Interviewer: The starting design is a nanobody against PtsN, the phosphotransferase IIA-like nitrogen-regulatory protein from Undibacterium.

Target: MNSFSKYLYPENILLNLCVEDKTQALVHIAALLEKQHQIDRGLIWGSLCAREKLGSTALGKGVALPHAQISALHHPMMVYASLATPIDFDSPDGLLVTELFVLLFPKERMDEHLQLLADVAGFVCDLPSRKRLCAAKDIESVLENFASWSIAPVST

Starting nanobody: QVQLVESGGGLVQAGGSLRLSCAVSGRTSSIGVMGWFRQAPGKEREFVATIIVVANILLYADSVKGRFTISRDTAKNMVFLQMNSLKIEDTALYYCAVQLKTRYPPGSLSENINYWGQGTQVTVSS

Folding the sequences together gives this model.
């Protein structure tokens, strides 16, 4: 089992999320996390927006990996969202985004959380894994695709 | 395998700037993470800045955000650390570091580094 799938809770999976732009997407995610996990939404939204201002977290090919350190967290937390309609995320390849992978981590033990972000980035950029995930129709299938990610892809 | 050679360290007054360079050679296509760590006397080696290569994500330790900038020149296989507004507490031996694209092992980024440079000394005086 990989190191990150345990941080994606079923309540943090949003399928066919209807939002019009990046701001609405991030606001919705912050509200979700406040409702489900009692983390102040202003802290989450503010931290994610501050990270976006340093440069888009879109990775190209329809995916973004918003991420931020959240002082109120004691462990990493993930959100997965598939979007009902693609949105502009200032992607480096000019394409609209259809999937969001959000990774939040505590401020402590930055070195450990950097490794986690590197591993998640590898997963998100793996095209076969994304194809399976885009085909997922329910929360259980999303969780299976995250959990089934094999140890580090073969590099080329 | 990958070889790393740092340069650009030296003595600088507080508030000054230095630019560290790391020449990267060998099988560079296998690199997953590259960056800079530092070790002050009597302290453990700590993370400074990194590039997650596949996603081009740049990350910084809180103590250096806004003052240090990591960058790379892929054509010349170089990694740089621009250090501005240097403080006495930035005094340390600075290491270039590389993690290969590998299986995800448990542990921290520093524990999973495959190759370390020899280090270049940065000394900040008052």

How does it sit on the target?

Designer: Every structure and binding outcome here is a prediction, with no measurement behind it. Numbering runs sequentially along each chain, without an antibody scheme.

The binder's CDR2, including Ile52, Val54, Ile57 and Leu59, covers a largely nonpolar surface around target Leu114, Leu117, Ala118 and Ala121. Framework Phe47 rests against target Met110 and Leu114. CDR3 makes more polar contacts: Gln99 and Asn112 hydrogen-bond to target Gln115, and residues 108 to 110 to target Asp111.

Interviewer: What's the effect of Y104F on binding?

Designer: Neutral, by prediction. In CDR3, Tyr104 lies against target Asp119. Without its hydroxyl, the ring lies against target Asn2, Phe4, Trp149 and Ser150 instead, with no apparent net gain. The starting design remains the parent, the best design so far.

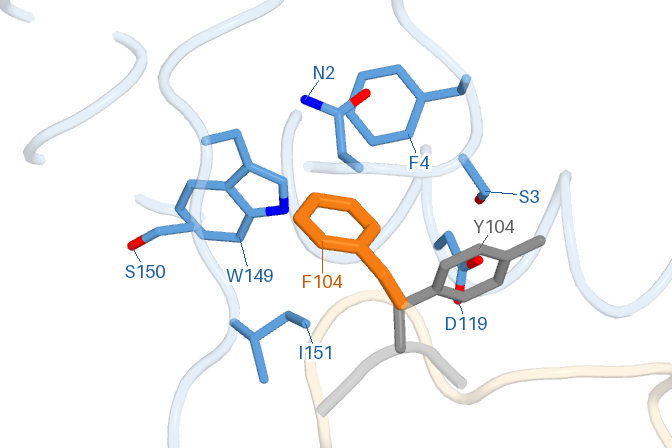
Y104F, with the old side chain gray, the new one orange, and target residues including Phe4, Asp119 and Trp149 blue. Here and below, any dashes link polar atoms that lie close in one sampled model; the text goes by what most predictions agree on, which may be fewer bonds.

Interviewer: Tell me what Q99N does to affinity.

Designer: It lowers predicted affinity sharply. The binder's Gln99 hydrogen-bonds to target Gln115, while asparagine, one methylene shorter, finds no lasting partner. The pose shifts, and hydrogen bonds from binder Asn112 to target Gln115 and from the binder's Ser110 backbone to target Asp111 also go. The shorter reach probably unsettles this polar network.

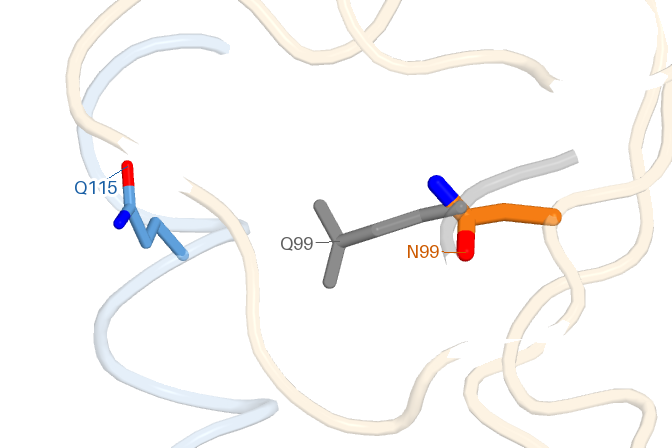
Q99N beside target Gln115.

Interviewer: Would you expect Y104W to loosen the binder's hold?

Designer: No, the modelled hold is about the same. Tryptophan trades tyrosine's contact with target Asp119 for Asn2 and Ser150. Three aromatics fare alike here, which suggests that this parent depends little on which ring it carries.

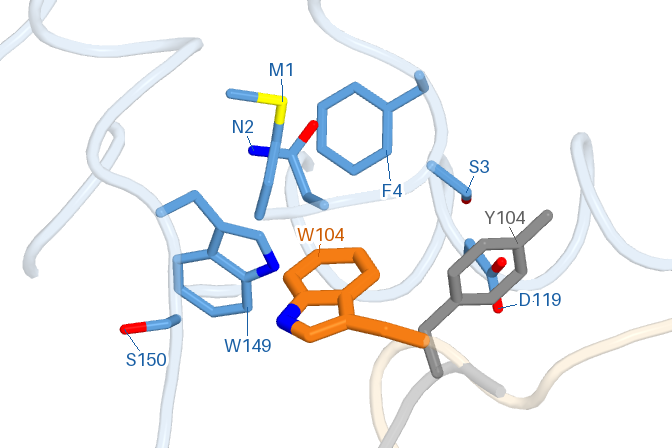
Y104W with target residues including Asn2, Asp119 and Ser150.

Interviewer: I'm deciding whether to order I52V. Does it bind better or worse than the parent?

Designer: Worse; predicted binding drops. Ile52 in CDR2 touches both Leu117 and Ala118 on a target helix, while valine keeps only Ala118. Isoleucine's extra carbon seems to help fill this nonpolar space.

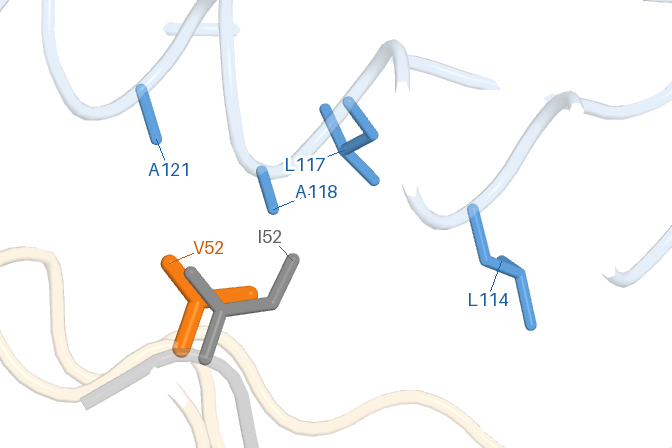
I52V with target Leu114, Leu117, Ala118 and Ala121.

Interviewer: Does G107A improve binding, or is it a liability?

Designer: It's a predicted liability. Gly107 in CDR3 only grazes target Gln115, and alanine only grazes target Glu112, so the contacts don't explain the loss. Glycine may permit a loop shape that alanine resists.

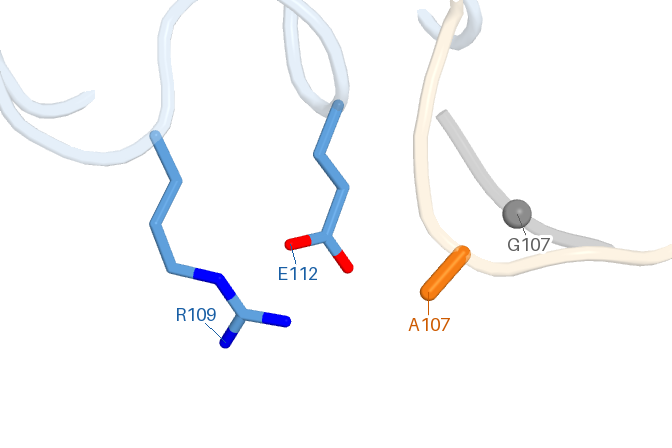
G107A with target Arg109 and Glu112.

Interviewer: What's the verdict on V54F?

Designer: Negative, as modelled. Val54 in CDR2 sits against target Ala121 and Cys125, whereas phenylalanine meets Ala121 and Gly122. A large, rigid ring may fit poorly so close to the helix.

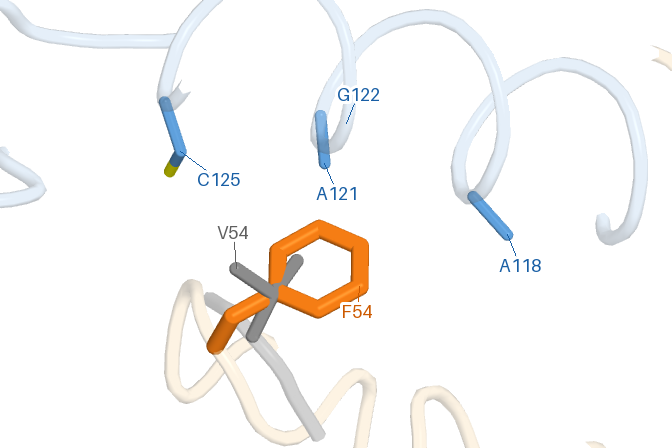
V54F with target Ala118, Ala121, Gly122 and Cys125.

Interviewer: What does Q99F do to affinity?

Designer: It raises predicted affinity, and this variant becomes the parent. The hydrogen bond to target Gln115 gives way to a ring lying against target Asp111 and Gln115. The pose shifts: binder Val33 and Phe37 reach target Leu114, and Phe37 also meets Asp111, while binder Ser108 lets go of target Asp111 and Glu112. Better burial of Leu114 plausibly outweighs the lost hydrogen bonds, a compensation that asparagine doesn't offer.

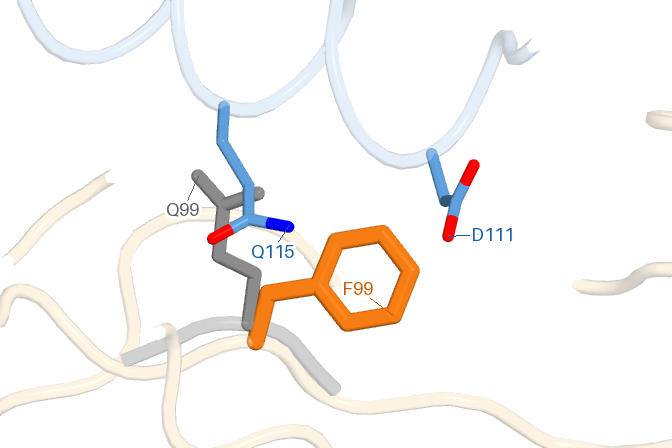
Q99F with target Asp111 and Gln115, the old binder overlaid on the new pose.

Interviewer: Would you expect T102I to loosen the hold?

Designer: No, it's predicted to tighten it. Thr102 in CDR3 has no consistent partner, but isoleucine reaches target Val154, a natural nonpolar match. Nearby, binder Lys101 gains contact with target Ile151, and binder Arg103 hydrogen-bonds to target Ser150 and the Ile151 backbone, though binder Asn112 stops packing against target Gln115. The mutation appears to settle CDR3 against the target's C-terminal loop. The parent now carries Q99F and T102I.

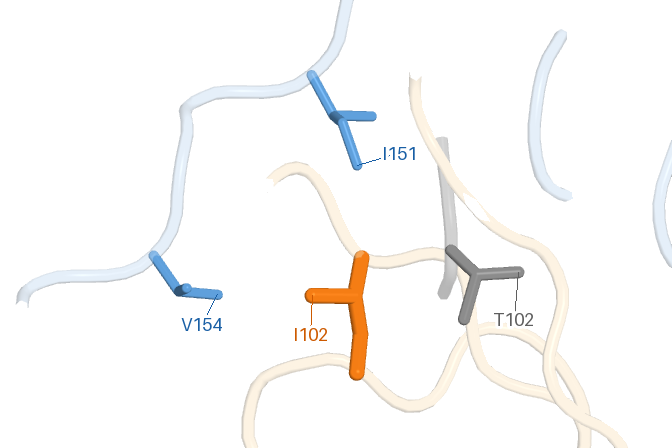
T102I with target Ile151 and Val154.

Interviewer: If I order I57S, should I expect better or worse binding than the parent's?

Designer: Far worse, by prediction. In this parent, Ile57 of CDR2 leans on the target's Leu59. Serine instead hydrogen-bonds to target Arg51 and His67, and the pose shifts. Binder Ile52 loses target Leu114 and Ala118, and the binder's own Leu59 also loses Leu114. The new interactions, even a salt bridge from binder Arg103 to target Asp119, apparently can't replace that nonpolar packing.

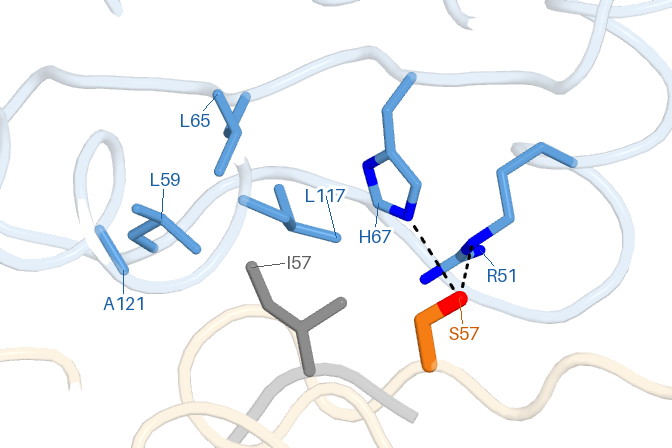
I57S with target residues including Arg51, Leu59 and His67.

Interviewer: Is S110N an improvement or a liability?

Designer: A liability, in the model. Ser110 in CDR3 just brushes target Ile151, and asparagine holds no contact. The cost may be indirect: binder Lys101 loses packing against target Asp119, and binder Arg103 loses its hydrogen bonds to target Ser150 and Ile151. CDR3's new contacts with target Gln115 and Pro153 don't seem to compensate.

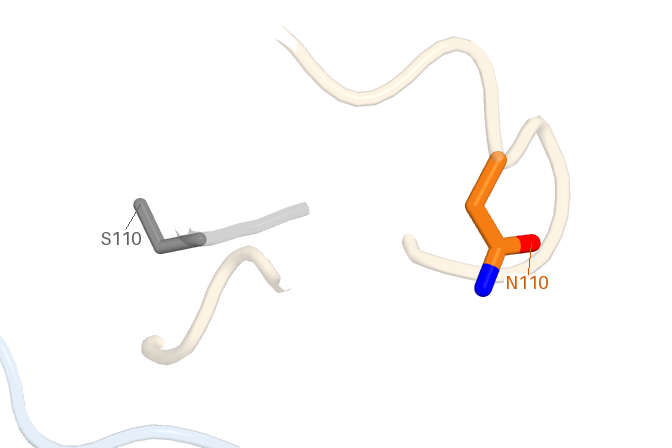
S110N, the old binder overlaid on the new pose, with no target residue near enough to draw.

Interviewer: How does M34L affect binding?

Designer: Neutral, as computed. Neither side chain at this CDR1 position engages the target steadily, and exchanging similar hydrophobic residues probably disturbs little. The parent keeps methionine.

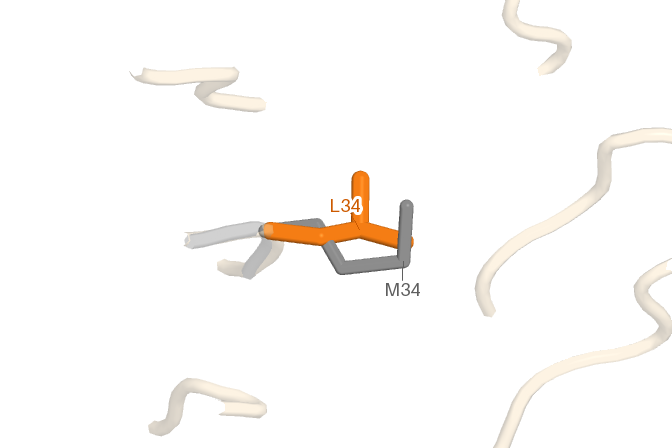
M34L, with no target residue near enough to draw.

Interviewer: Tell me what L100P does to affinity.

Designer: It's predicted to lower it. Leu100 in CDR3 only skims target Gln115, and proline has no stable contact, but its neighbours rearrange. Binder Lys101 loses its salt bridge to target Asp119, binder Ile102 moves from target Val154 to Gln115, and binder Tyr104 picks up target Asn2 and Ser3. Proline's constrained backbone likely reshapes the loop.

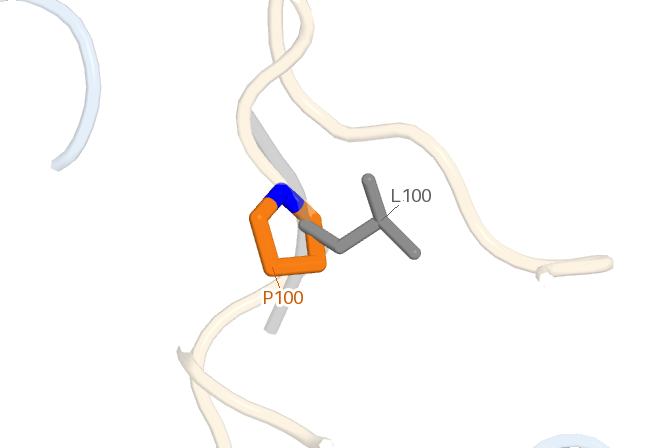
L100P, with no target residue within drawing range.

Interviewer: Would I57E loosen the hold?

Designer: Yes, the predicted hold is much looser. The parent's Ile57 touches target Leu59, but the glutamate variant can't be placed reliably, so its contacts are unknown. Taken with the serine result, this suggests that the position needs a nonpolar side chain, despite target Arg51 nearby.

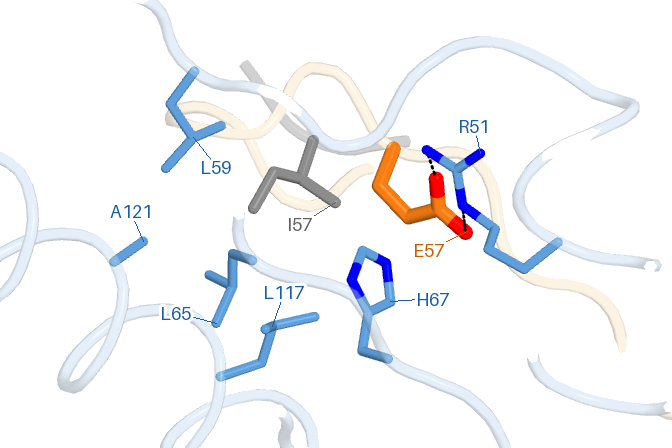
I57E with target residues including Arg51, Leu59 and Leu65.

Interviewer: Suppose I order L59D. Better or worse than the parent?

Designer: Much worse; computed binding drops steeply. The binder's Leu59, in CDR2, covers target Leu114 and Leu117. Aspartate instead forms a salt bridge with target Arg51 and a hydrogen bond with His67, while binder Val33 and Ile52 also lose Leu114. Again, attractive polar pairs seem a poor exchange for covering the target's leucines.

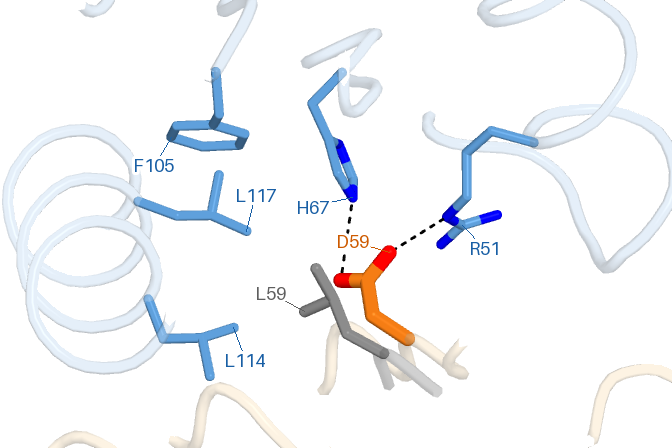
L59D with target Arg51, His67, Phe105, Leu114 and Leu117.

Interviewer: Does I52K improve binding, or is it a liability?

Designer: It's a severe predicted liability. The binder's Ile52 now nestles among target Leu114, Leu117 and Ala118. With lysine there is no trustworthy pose to read, but burying a charge among those side chains would probably be costly.

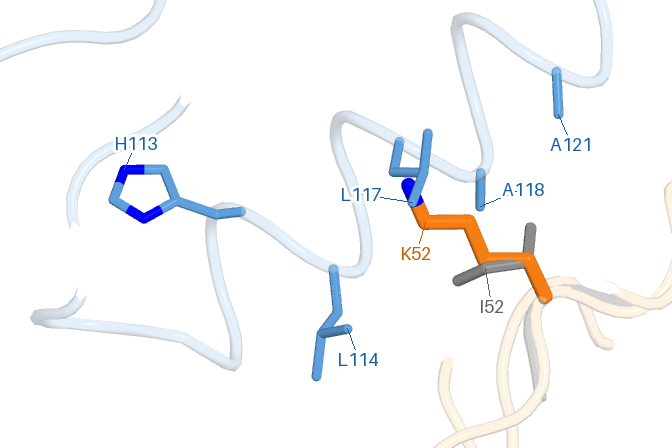
I52K overlaid on the parent's pose, with target residues including Leu114, Leu117 and Ala118.

Interviewer: And the effect of F99M?

Designer: Negative, and strongly so in the prediction. The binder's Phe99 rests against target Asp111, whereas methionine makes only glancing contact with target Leu114 and Gln115. The pose shifts, and binder Phe37, Lys65 and Lys101 lose their packing against target Leu114, Leu54 and Asp119, respectively. Hydrophobicity alone seems insufficient; the ring's flat, rigid shape may support this pose.

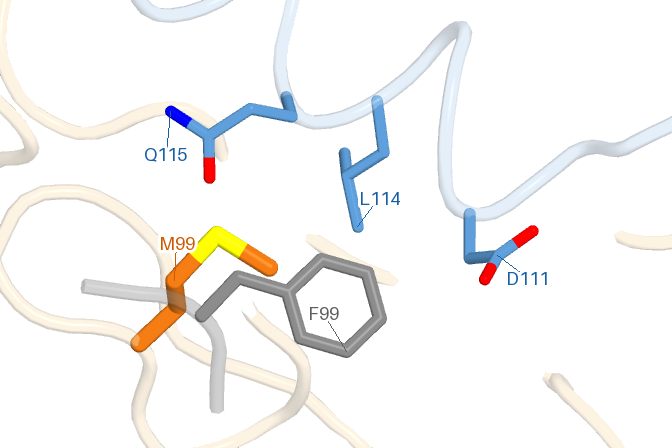
F99M with target Asp111, Leu114 and Gln115.

Interviewer: What does V54I do to affinity?

Designer: It leaves predicted affinity about unchanged, so the parent keeps valine. The binder's Val54 touches target Ala121, Gly122 and Cys125. Isoleucine retains the first two, and binder Pro105 loses target Val154. Since isoleucine gives up Cys125 without a clear penalty, phenylalanine's earlier loss more likely reflects bulk or shape, although that comparison involves a different parent.

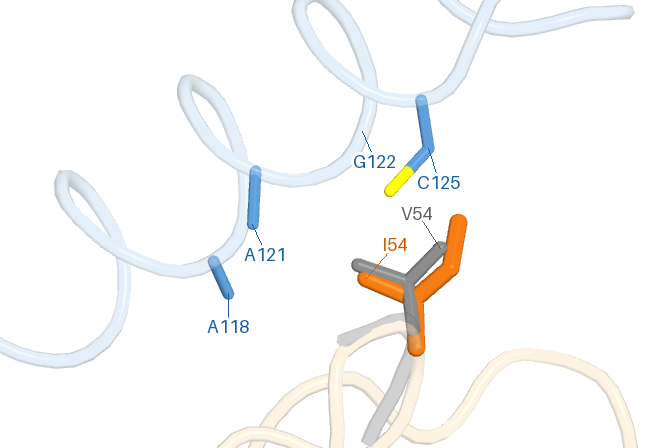
V54I with target Ala118, Ala121, Gly122 and Cys125.

Interviewer: Which design comes out best overall?

Designer: The one carrying Q99F and T102I. Its predicted binding is far better than the starting design's, and its interface is modelled with confidence.

Final nanobody: QVQLVESGGGLVQAGGSLRLSCAVSGRTSSIGVMGWFRQAPGKEREFVATIIVVANILLYADSVKGRFTISRDTAKNMVFLQMNSLKIEDTALYYCAVFLKIRYPPGSLSENINYWGQGTQVTVSS

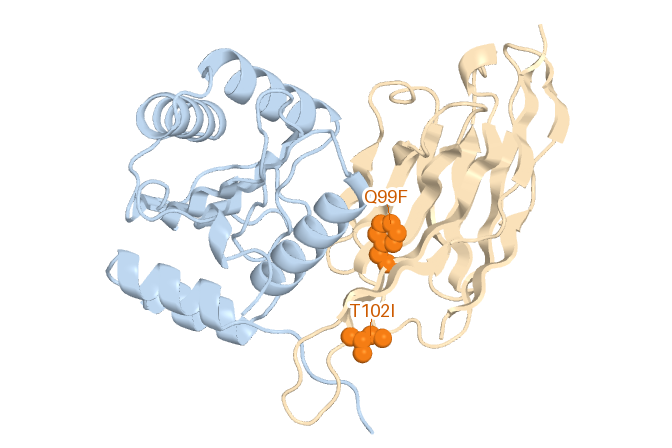
The whole final complex, target pale blue and binder pale orange, with the changed side chains, Phe99 and Ile102, as orange spheres.

Interviewer: So what does this target want from a binder?

Designer: The predictions favor close nonpolar cover for the target helix around Leu114, Leu117 and Ala118. Binder Ile52 and Leu59 supply it, with Val33, Phe37, Phe47 and Thr50 surrounding Leu114, while binder Ile57 covers the target's Leu59. They also favor a compact, branched side chain at binder position 54, phenylalanine at 99, and isoleucine at 102 to reach target Val154.

Polar contacts flank that patch: binder Lys101 pairs with target Asp119, binder Asp62 with target Lys107, and binder Arg103 with the target's C-terminal loop. Binder position 34 tolerates leucine, and 104 tolerates other aromatics, at least in the starting design.

The predictions argue against charge at binder positions 52, 57 and 59, and against shrinking 52 or 57, even when new hydrogen bonds appear. They also disfavor a large ring at 54 and asparagine or methionine at 99. And they favor keeping the binder's Leu100, Gly107 and Ser110, which may shape CDR3 even where they have little direct contact with the target.